Engineer: The target is a bacterial DUF86 domain-containing protein.

Its sequence is: MTNLMLIEDKISSIKKYLKILERYKKLSRKEIEQNIDLRGAVERYLYLVTQATIDLAETIIAYKKFRKPTTYSENFDILKEETVISTDLTKNMIDMAGFRNIMTHDYDKLDYKKIYDVLKNKLTDIEKFVKSVSKYLSI

The starting minibinder is: QVFDFGDDLEAFKENFGEIRRRFLAFLDENESEWAGAEDTPETNYRLFVRLLFRFPDRFLPFISEEQFLFLFRRLREIFLEVKRERQ

Analyst: Every structure and effect described here comes from a computed prediction of the interface, not from measurement.

Engineer: The first step is p.Phe68Lys, in the binder's third helix. What happens?

Analyst: The calculation strongly disfavors it. Phe68 rests against Gly40, Ala41 and Arg44 on a target helix, where the small glycine and alanine leave room for a ring. With lysine, the binder cannot be placed reliably, so there are no new contacts to describe. A charged, flexible side chain is probably a poor cover for that patch. The starting design remains the parent sequence.

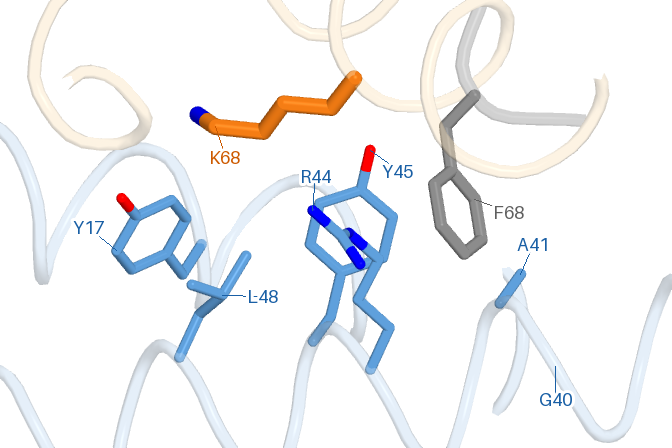
The p.Phe68Lys site, with the old side chain in gray, the new one in orange, and target Tyr17, Gly40, Ala41, Arg44, Tyr45 and Leu48 in blue. Each close-up shows one of several predicted models, with close polar atoms joined by dashes; a bond that most other predictions lack is treated as absent in the text.

Engineer: What about p.Glu65Gln, in the same helix?

Analyst: It comes out behind in the prediction. Glu65 forms a salt bridge with target Arg23, hydrogen-bonds to target Tyr24, and lies against that ring and the target's Tyr45. Glutamine only grazes Arg23, and farther away the bridge from binder Arg50 to target Asp108 disappears. The two side chains are nearly the same size, which suggests that the negative charge is what matters.

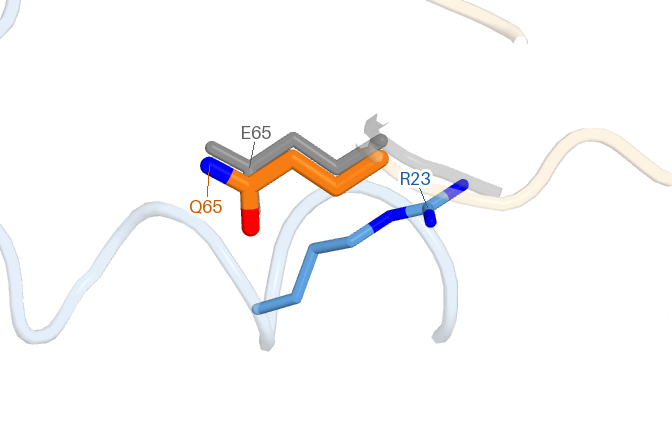
The p.Glu65Gln site beside target Arg23, with the old binder superimposed on the new pose.

Engineer: In the second helix, how does p.Glu42Tyr fare?

Analyst: The modelled interface deteriorates. Glu42 pairs with the positive charge of target Arg39, whereas tyrosine finds no lasting partner. Binder Arg46 picks up a contact with target Asp108, but that apparently does not make up for the salt bridge.

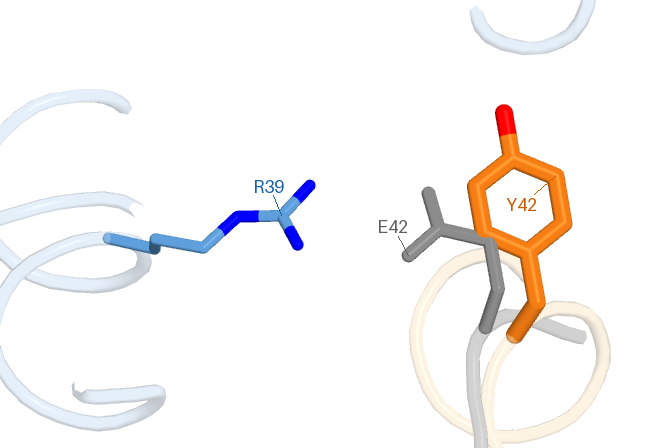
A close view of p.Glu42Tyr with target Arg39.

Engineer: What does p.Glu66Pro do in the third helix?

Analyst: This substitution is favored by the calculation and enters the parent sequence. Neither glutamate nor proline makes a consistent contact with the target, so the contacts do not explain the gain. Proline restricts the backbone and can suit the first turn of a helix, but such an effect here is only a guess.

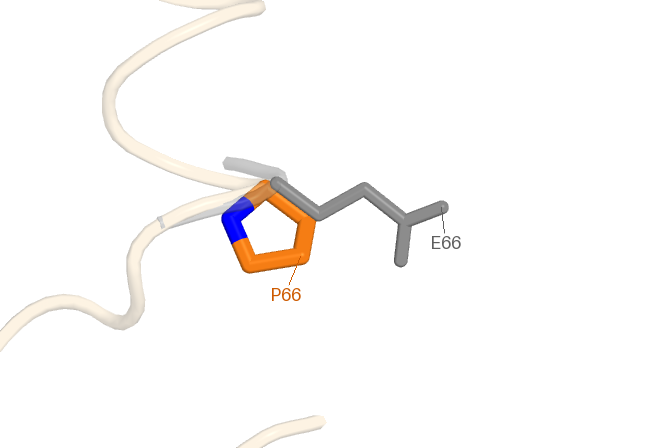
The p.Glu66Pro site, with no target residue near enough to be drawn.

Engineer: With Pro66 in place, the next step is p.Phe68Met.

Analyst: That falls behind the parent sequence in the prediction. Methionine still touches target Ala41 and Arg44 and reaches the target's Tyr45, but it leaves Gly40. Neighboring contacts rearrange too, with binder Phe53 losing target Arg44 and binder Leu69 losing target Asp37. Hydrophobic character alone seems insufficient, and a flat ring may fit over the glycine better than a flexible chain.

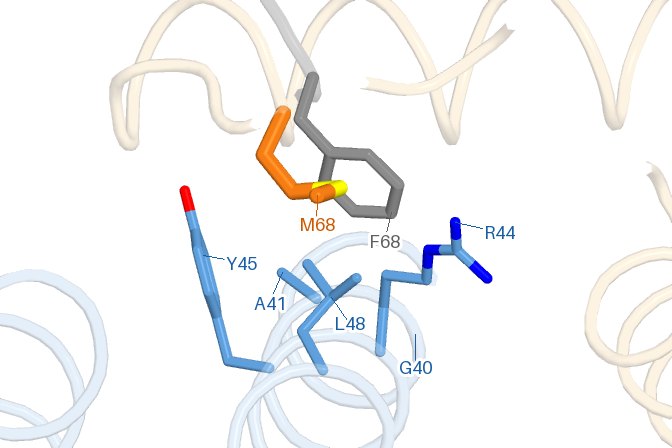
The p.Phe68Met substitution among target Gly40, Ala41, Arg44, Tyr45 and Leu48.

Engineer: And p.Pro56Leu, in the second helix?

Analyst: The modelled interface improves greatly. Pro56 has no regular contact with the target, while leucine settles against target Arg44, whose long side chain offers nonpolar surface below its charged tip. Next door, binder Asp57 gains a hydrogen bond and close contact with target Tyr47. The benefit may come from the new packing, from freeing the backbone of proline, or from both. The parent sequence now carries p.Pro56Leu/p.Glu66Pro.

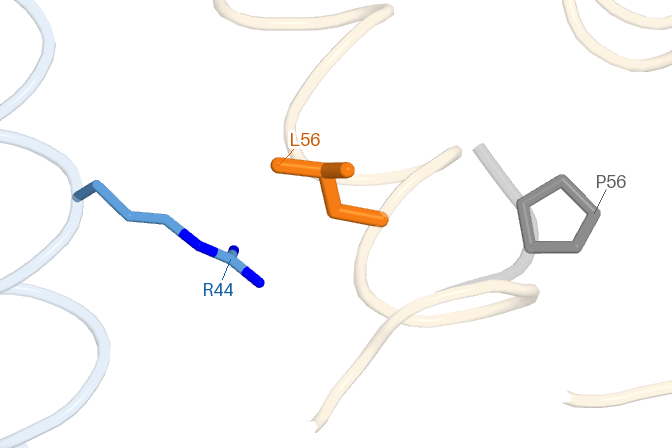
The p.Pro56Leu site and target Arg44, with the old binder overlaid on the new pose.

Engineer: Back in the third helix, what comes of p.Phe72Arg?

Analyst: It comes out far behind in the prediction. Phe72 covers target Ile36, Asp37 and Gly40. Arginine stays against Ile36 and Gly40 and hydrogen-bonds to the Ile36 backbone, but forms no salt bridge with Asp37. The binder's Tyr45 also loses its hydrogen bond to the Gly40 backbone. Despite the nearby acid, this spot appears to prefer a broad nonpolar face.

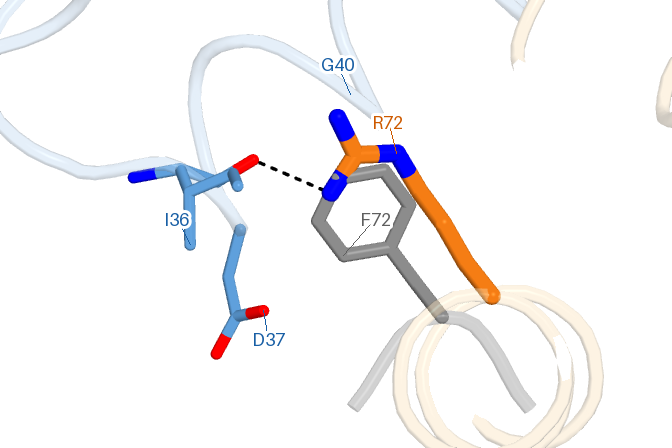
Target Ile36, Asp37 and Gly40 around p.Phe72Arg.

Engineer: How does p.Leu69Ile compare, one turn away?

Analyst: The prediction is essentially unchanged, and the parent sequence keeps leucine. Leu69 leans on target Asp37, while isoleucine only brushes target Tyr24. That leucine contact probably contributes little.

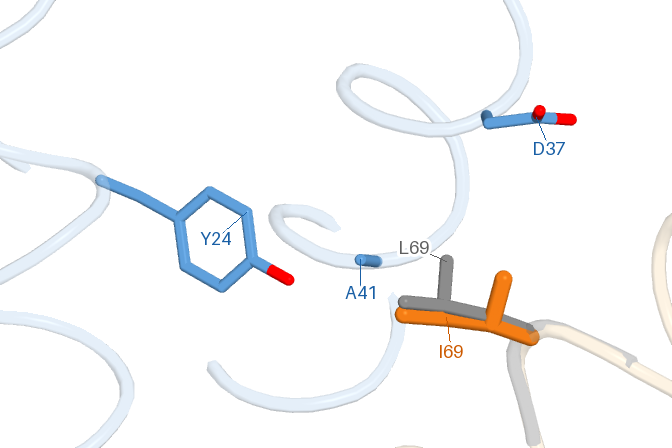
The p.Leu69Ile substitution with target Tyr24, Asp37 and Ala41.

Engineer: What about p.Ala25Glu, in the first helix?

Analyst: The calculation has no real preference, so alanine stays. Neither residue engages the target, which is consistent with an added charge making little difference here.

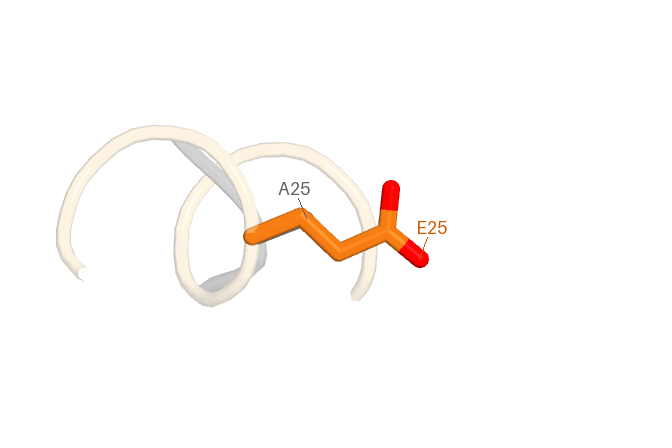
A close view of p.Ala25Glu, with no target residue within drawing range.

Engineer: The next step is p.Phe53Tyr, in the second helix.

Analyst: The modelled interface deteriorates sharply. In the parent sequence, Phe53 lies across target Glu43 and Arg44. Tyrosine keeps both contacts and adds hydrogen bonds to the backbone of target Gly40 and Arg44, so the contacts alone do not account for the result. One possibility is that burying a hydroxyl against an already hydrogen-bonded helix costs more than the new bonds return.

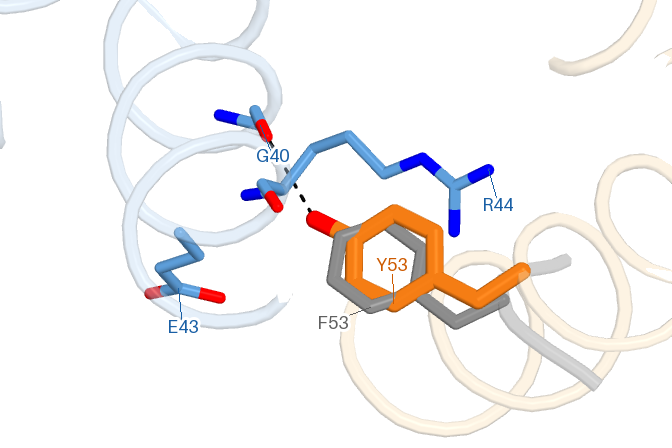
The p.Phe53Tyr site with target Gly40, Glu43 and Arg44.

Engineer: And p.Val49Met, a turn earlier in that helix?

Analyst: It is disfavored by the calculation. Val49 touches target Tyr107, and methionine keeps that contact while extending to target Gly40. However, the binder's Tyr45 loses its hydrogen bond to Gly40, and binder Arg50 loses its salt bridge to target Asp108. The longer side chain may disturb its neighbors in a space that valine already fits.

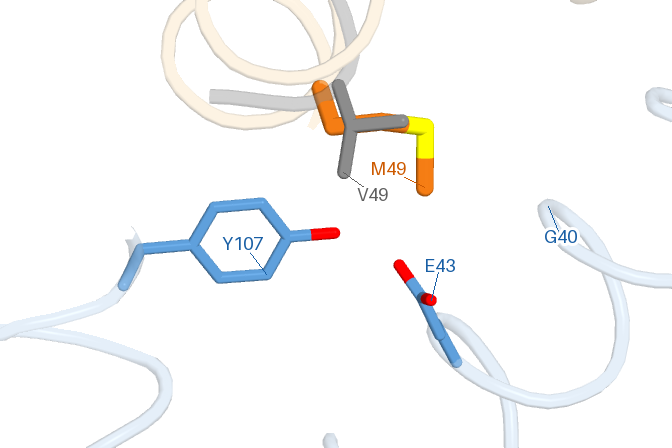
The p.Val49Met substitution near target Gly40, Glu43 and Tyr107.

Engineer: Staying in the second helix, what does p.Arg46Leu do?

Analyst: The prediction puts it far behind. Although Arg46 sits near the like charge of target Arg39, it hydrogen-bonds to the backbone of target Tyr107 and the loop residue Leu110, and it rests against Tyr107. Leucine's side chain cannot make those bonds and only skims Arg39 and Leu110. The binder shifts, gaining some contacts but separating its Val49, Arg50 and Leu56 from target Tyr107, Asp108 and Arg44, respectively. Arg46 seems to help hold the whole helix in position.

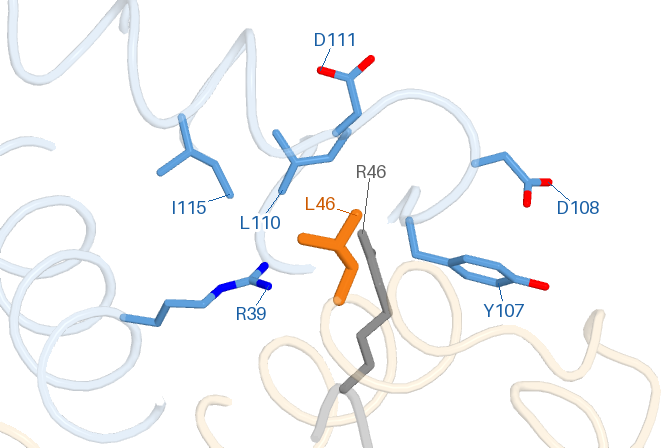
Target Arg39, Tyr107, Asp108, Leu110, Asp111 and Ile115 around p.Arg46Leu.

Engineer: What about p.Arg46Glu at the same position?

Analyst: The calculation disfavors it, though less severely than leucine. Glutamate removes the like-charge pairing with target Arg39 and touches target Tyr107 and Asp108. The backbone hydrogen bonds are gone, as is the bridge from binder Arg50 to Asp108. Both substitutions suggest that arginine's hydrogen bonds outweigh any repulsion from Arg39.

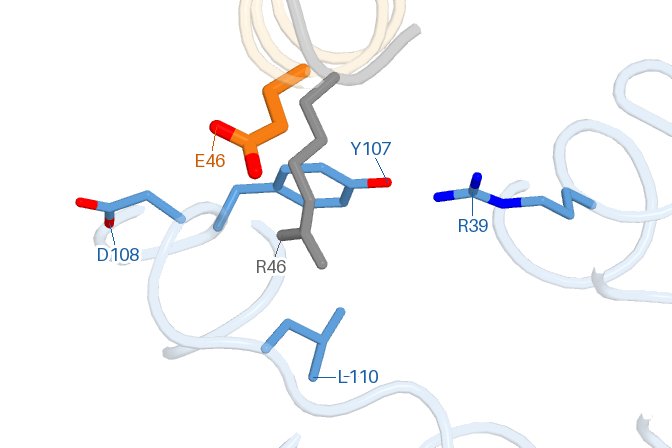
The p.Arg46Glu site with target Arg39, Tyr107, Asp108 and Leu110.

Engineer: How does p.Phe53Asn turn out?

Analyst: It comes out behind in the prediction. Asparagine hydrogen-bonds to target Arg44 but gives up the ring's packing against Glu43 and Arg44. As with tyrosine, a new hydrogen bond brings no advantage, so the position appears to suit a wholly nonpolar side chain. Asparagine may cost less than tyrosine because a small residue is easier to accommodate.

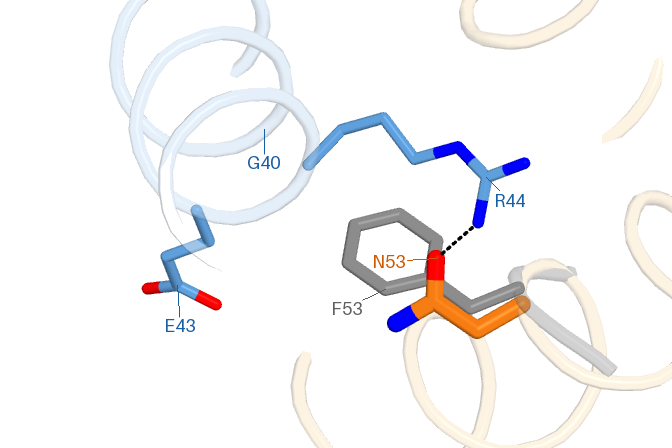
A close view of p.Phe53Asn beside target Gly40, Glu43 and Arg44.

Engineer: And p.Glu42Ser?

Analyst: Here the modelled interface deteriorates. Serine loses the salt bridge to target Arg39 and makes no stable contact in its place. Binder Arg46 also loses its hydrogen bonds to the backbone of target Tyr107 and Leu110. With both a large and a small neutral residue falling short, the acid at position 42 looks like the important feature.

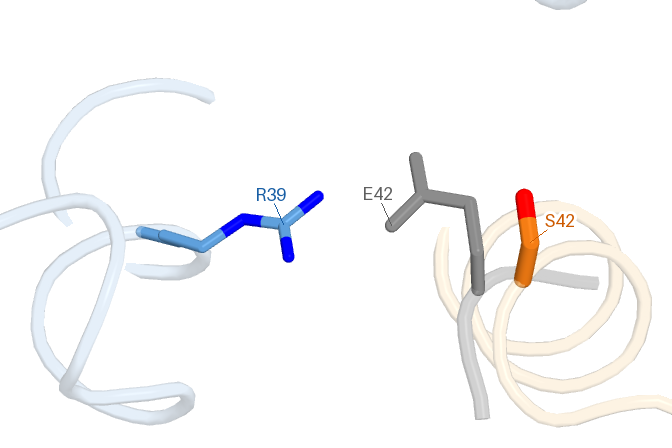
The p.Glu42Ser substitution and target Arg39.

Engineer: Returning to the third helix, what happens with p.Phe68Tyr?

Analyst: It comes out about level in the prediction, and Phe68 is retained. Tyrosine keeps a ring against target Gly40 and Arg44, though it leaves Ala41. It gains a hydrogen bond to the Gly40 backbone while the binder's Tyr45 loses its own. Set beside lysine and methionine, this points to the aromatic ring as the main requirement.

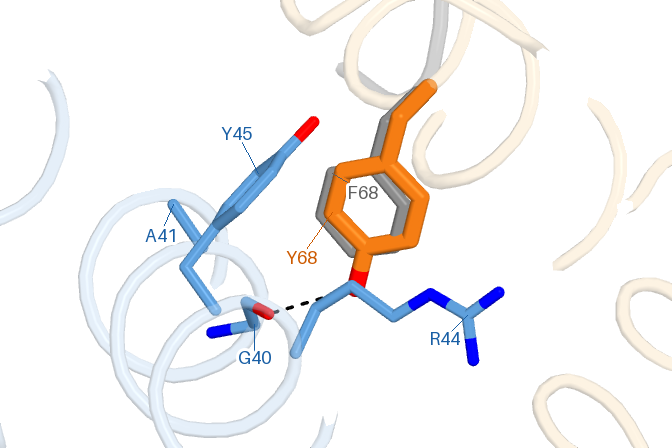
The p.Phe68Tyr site with the target's Gly40, Ala41, Arg44 and Tyr45.

Engineer: What is the effect of p.Leu56Val?

Analyst: The modelled interface holds steady, and leucine stays in the parent sequence. Valine sits against target Arg44 as leucine does, so a smaller aliphatic side chain seems sufficient.

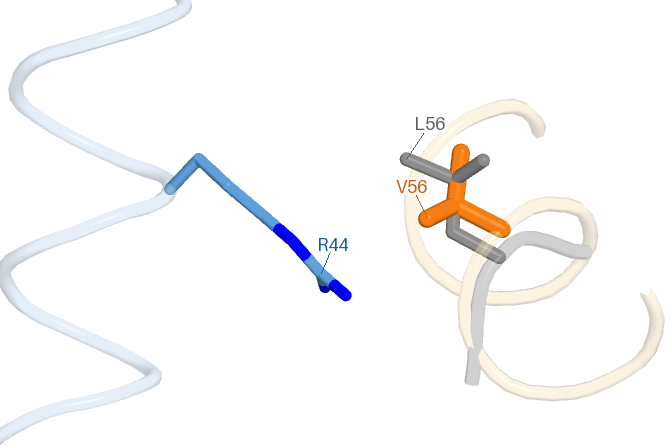
Target Arg44 next to p.Leu56Val.

Engineer: And p.Leu56Trp?

Analyst: That is heavily disfavored by the calculation. Tryptophan keeps the contact with target Arg44 and also reaches the target's Tyr45 and Leu48, so lost contacts are not the explanation. Since leucine and valine both fit, the bulky indole may keep the surrounding interface from seating well.

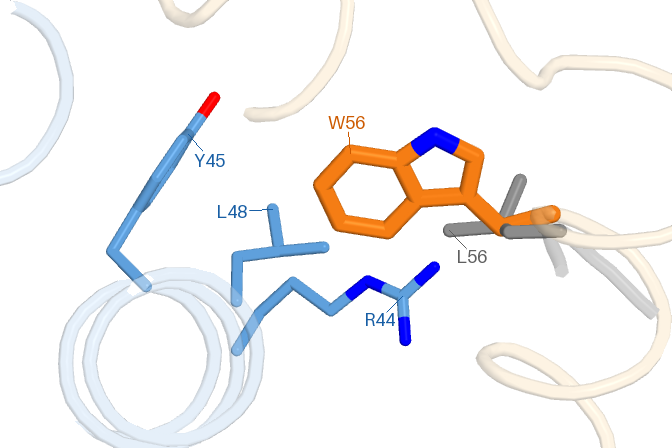
The p.Leu56Trp substitution with the target's Arg44, Tyr45 and Leu48.

Engineer: Which design is best overall?

Analyst: The one carrying p.Pro56Leu/p.Glu66Pro. It comes out far ahead of the starting design in the prediction, and its interface is modelled with confidence.

Its sequence is: QVFDFGDDLEAFKENFGEIRRRFLAFLDENESEWAGAEDTPETNYRLFVRLLFRFLDRFLPFISEPQFLFLFRRLREIFLEVKRERQ

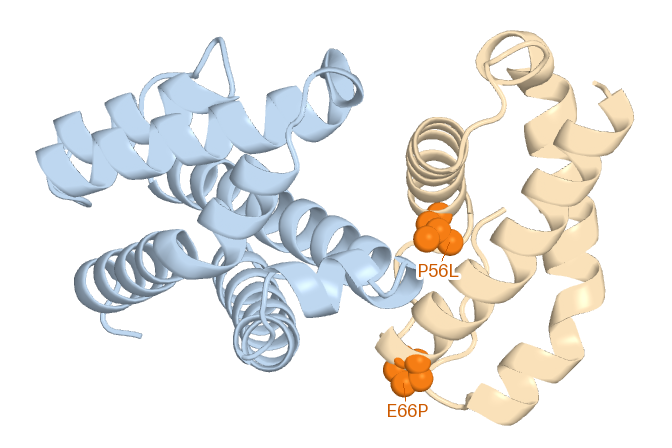
The whole final complex, with the target in pale blue, the binder in pale orange, and the side chains from p.Pro56Leu/p.Glu66Pro as orange spheres.

Engineer: So what does this target want from a binder?

Analyst: The predictions favor nonpolar cover for the target's helical surface from Ile36 to Arg44, supplied by the binder's second and third helices. That means phenylalanine at binder positions 53 and 72, phenylalanine or tyrosine at 68, and a modest aliphatic residue, leucine or valine, at 56. Valine is preferred to methionine at 49, against target Tyr107. Proline is preferred to glutamate at 66, for reasons the contacts do not show.

Around that core, they favor specific polar partners: binder Glu42 for target Arg39, binder Glu65 for target Arg23 and Tyr24, and binder Arg46 for the backbone of target Tyr107 and Leu110. The binder's Tyr45, Arg50, Asp57 and Arg73 also make polar contacts in the model, with target Glu43, Asp108, Arg44 and Asp37 respectively, although no step tests them directly. Binder positions 25 and 69 each tolerate the one substitution tried.

The predictions argue against neutralizing Glu42 or Glu65, replacing Arg46, putting a positive charge at 68 or 72, adding a polar group at 53, or placing much more bulk at 49 or 56. On this surface, an extra hydrogen bond or a wider reach does not by itself improve the modelled interface.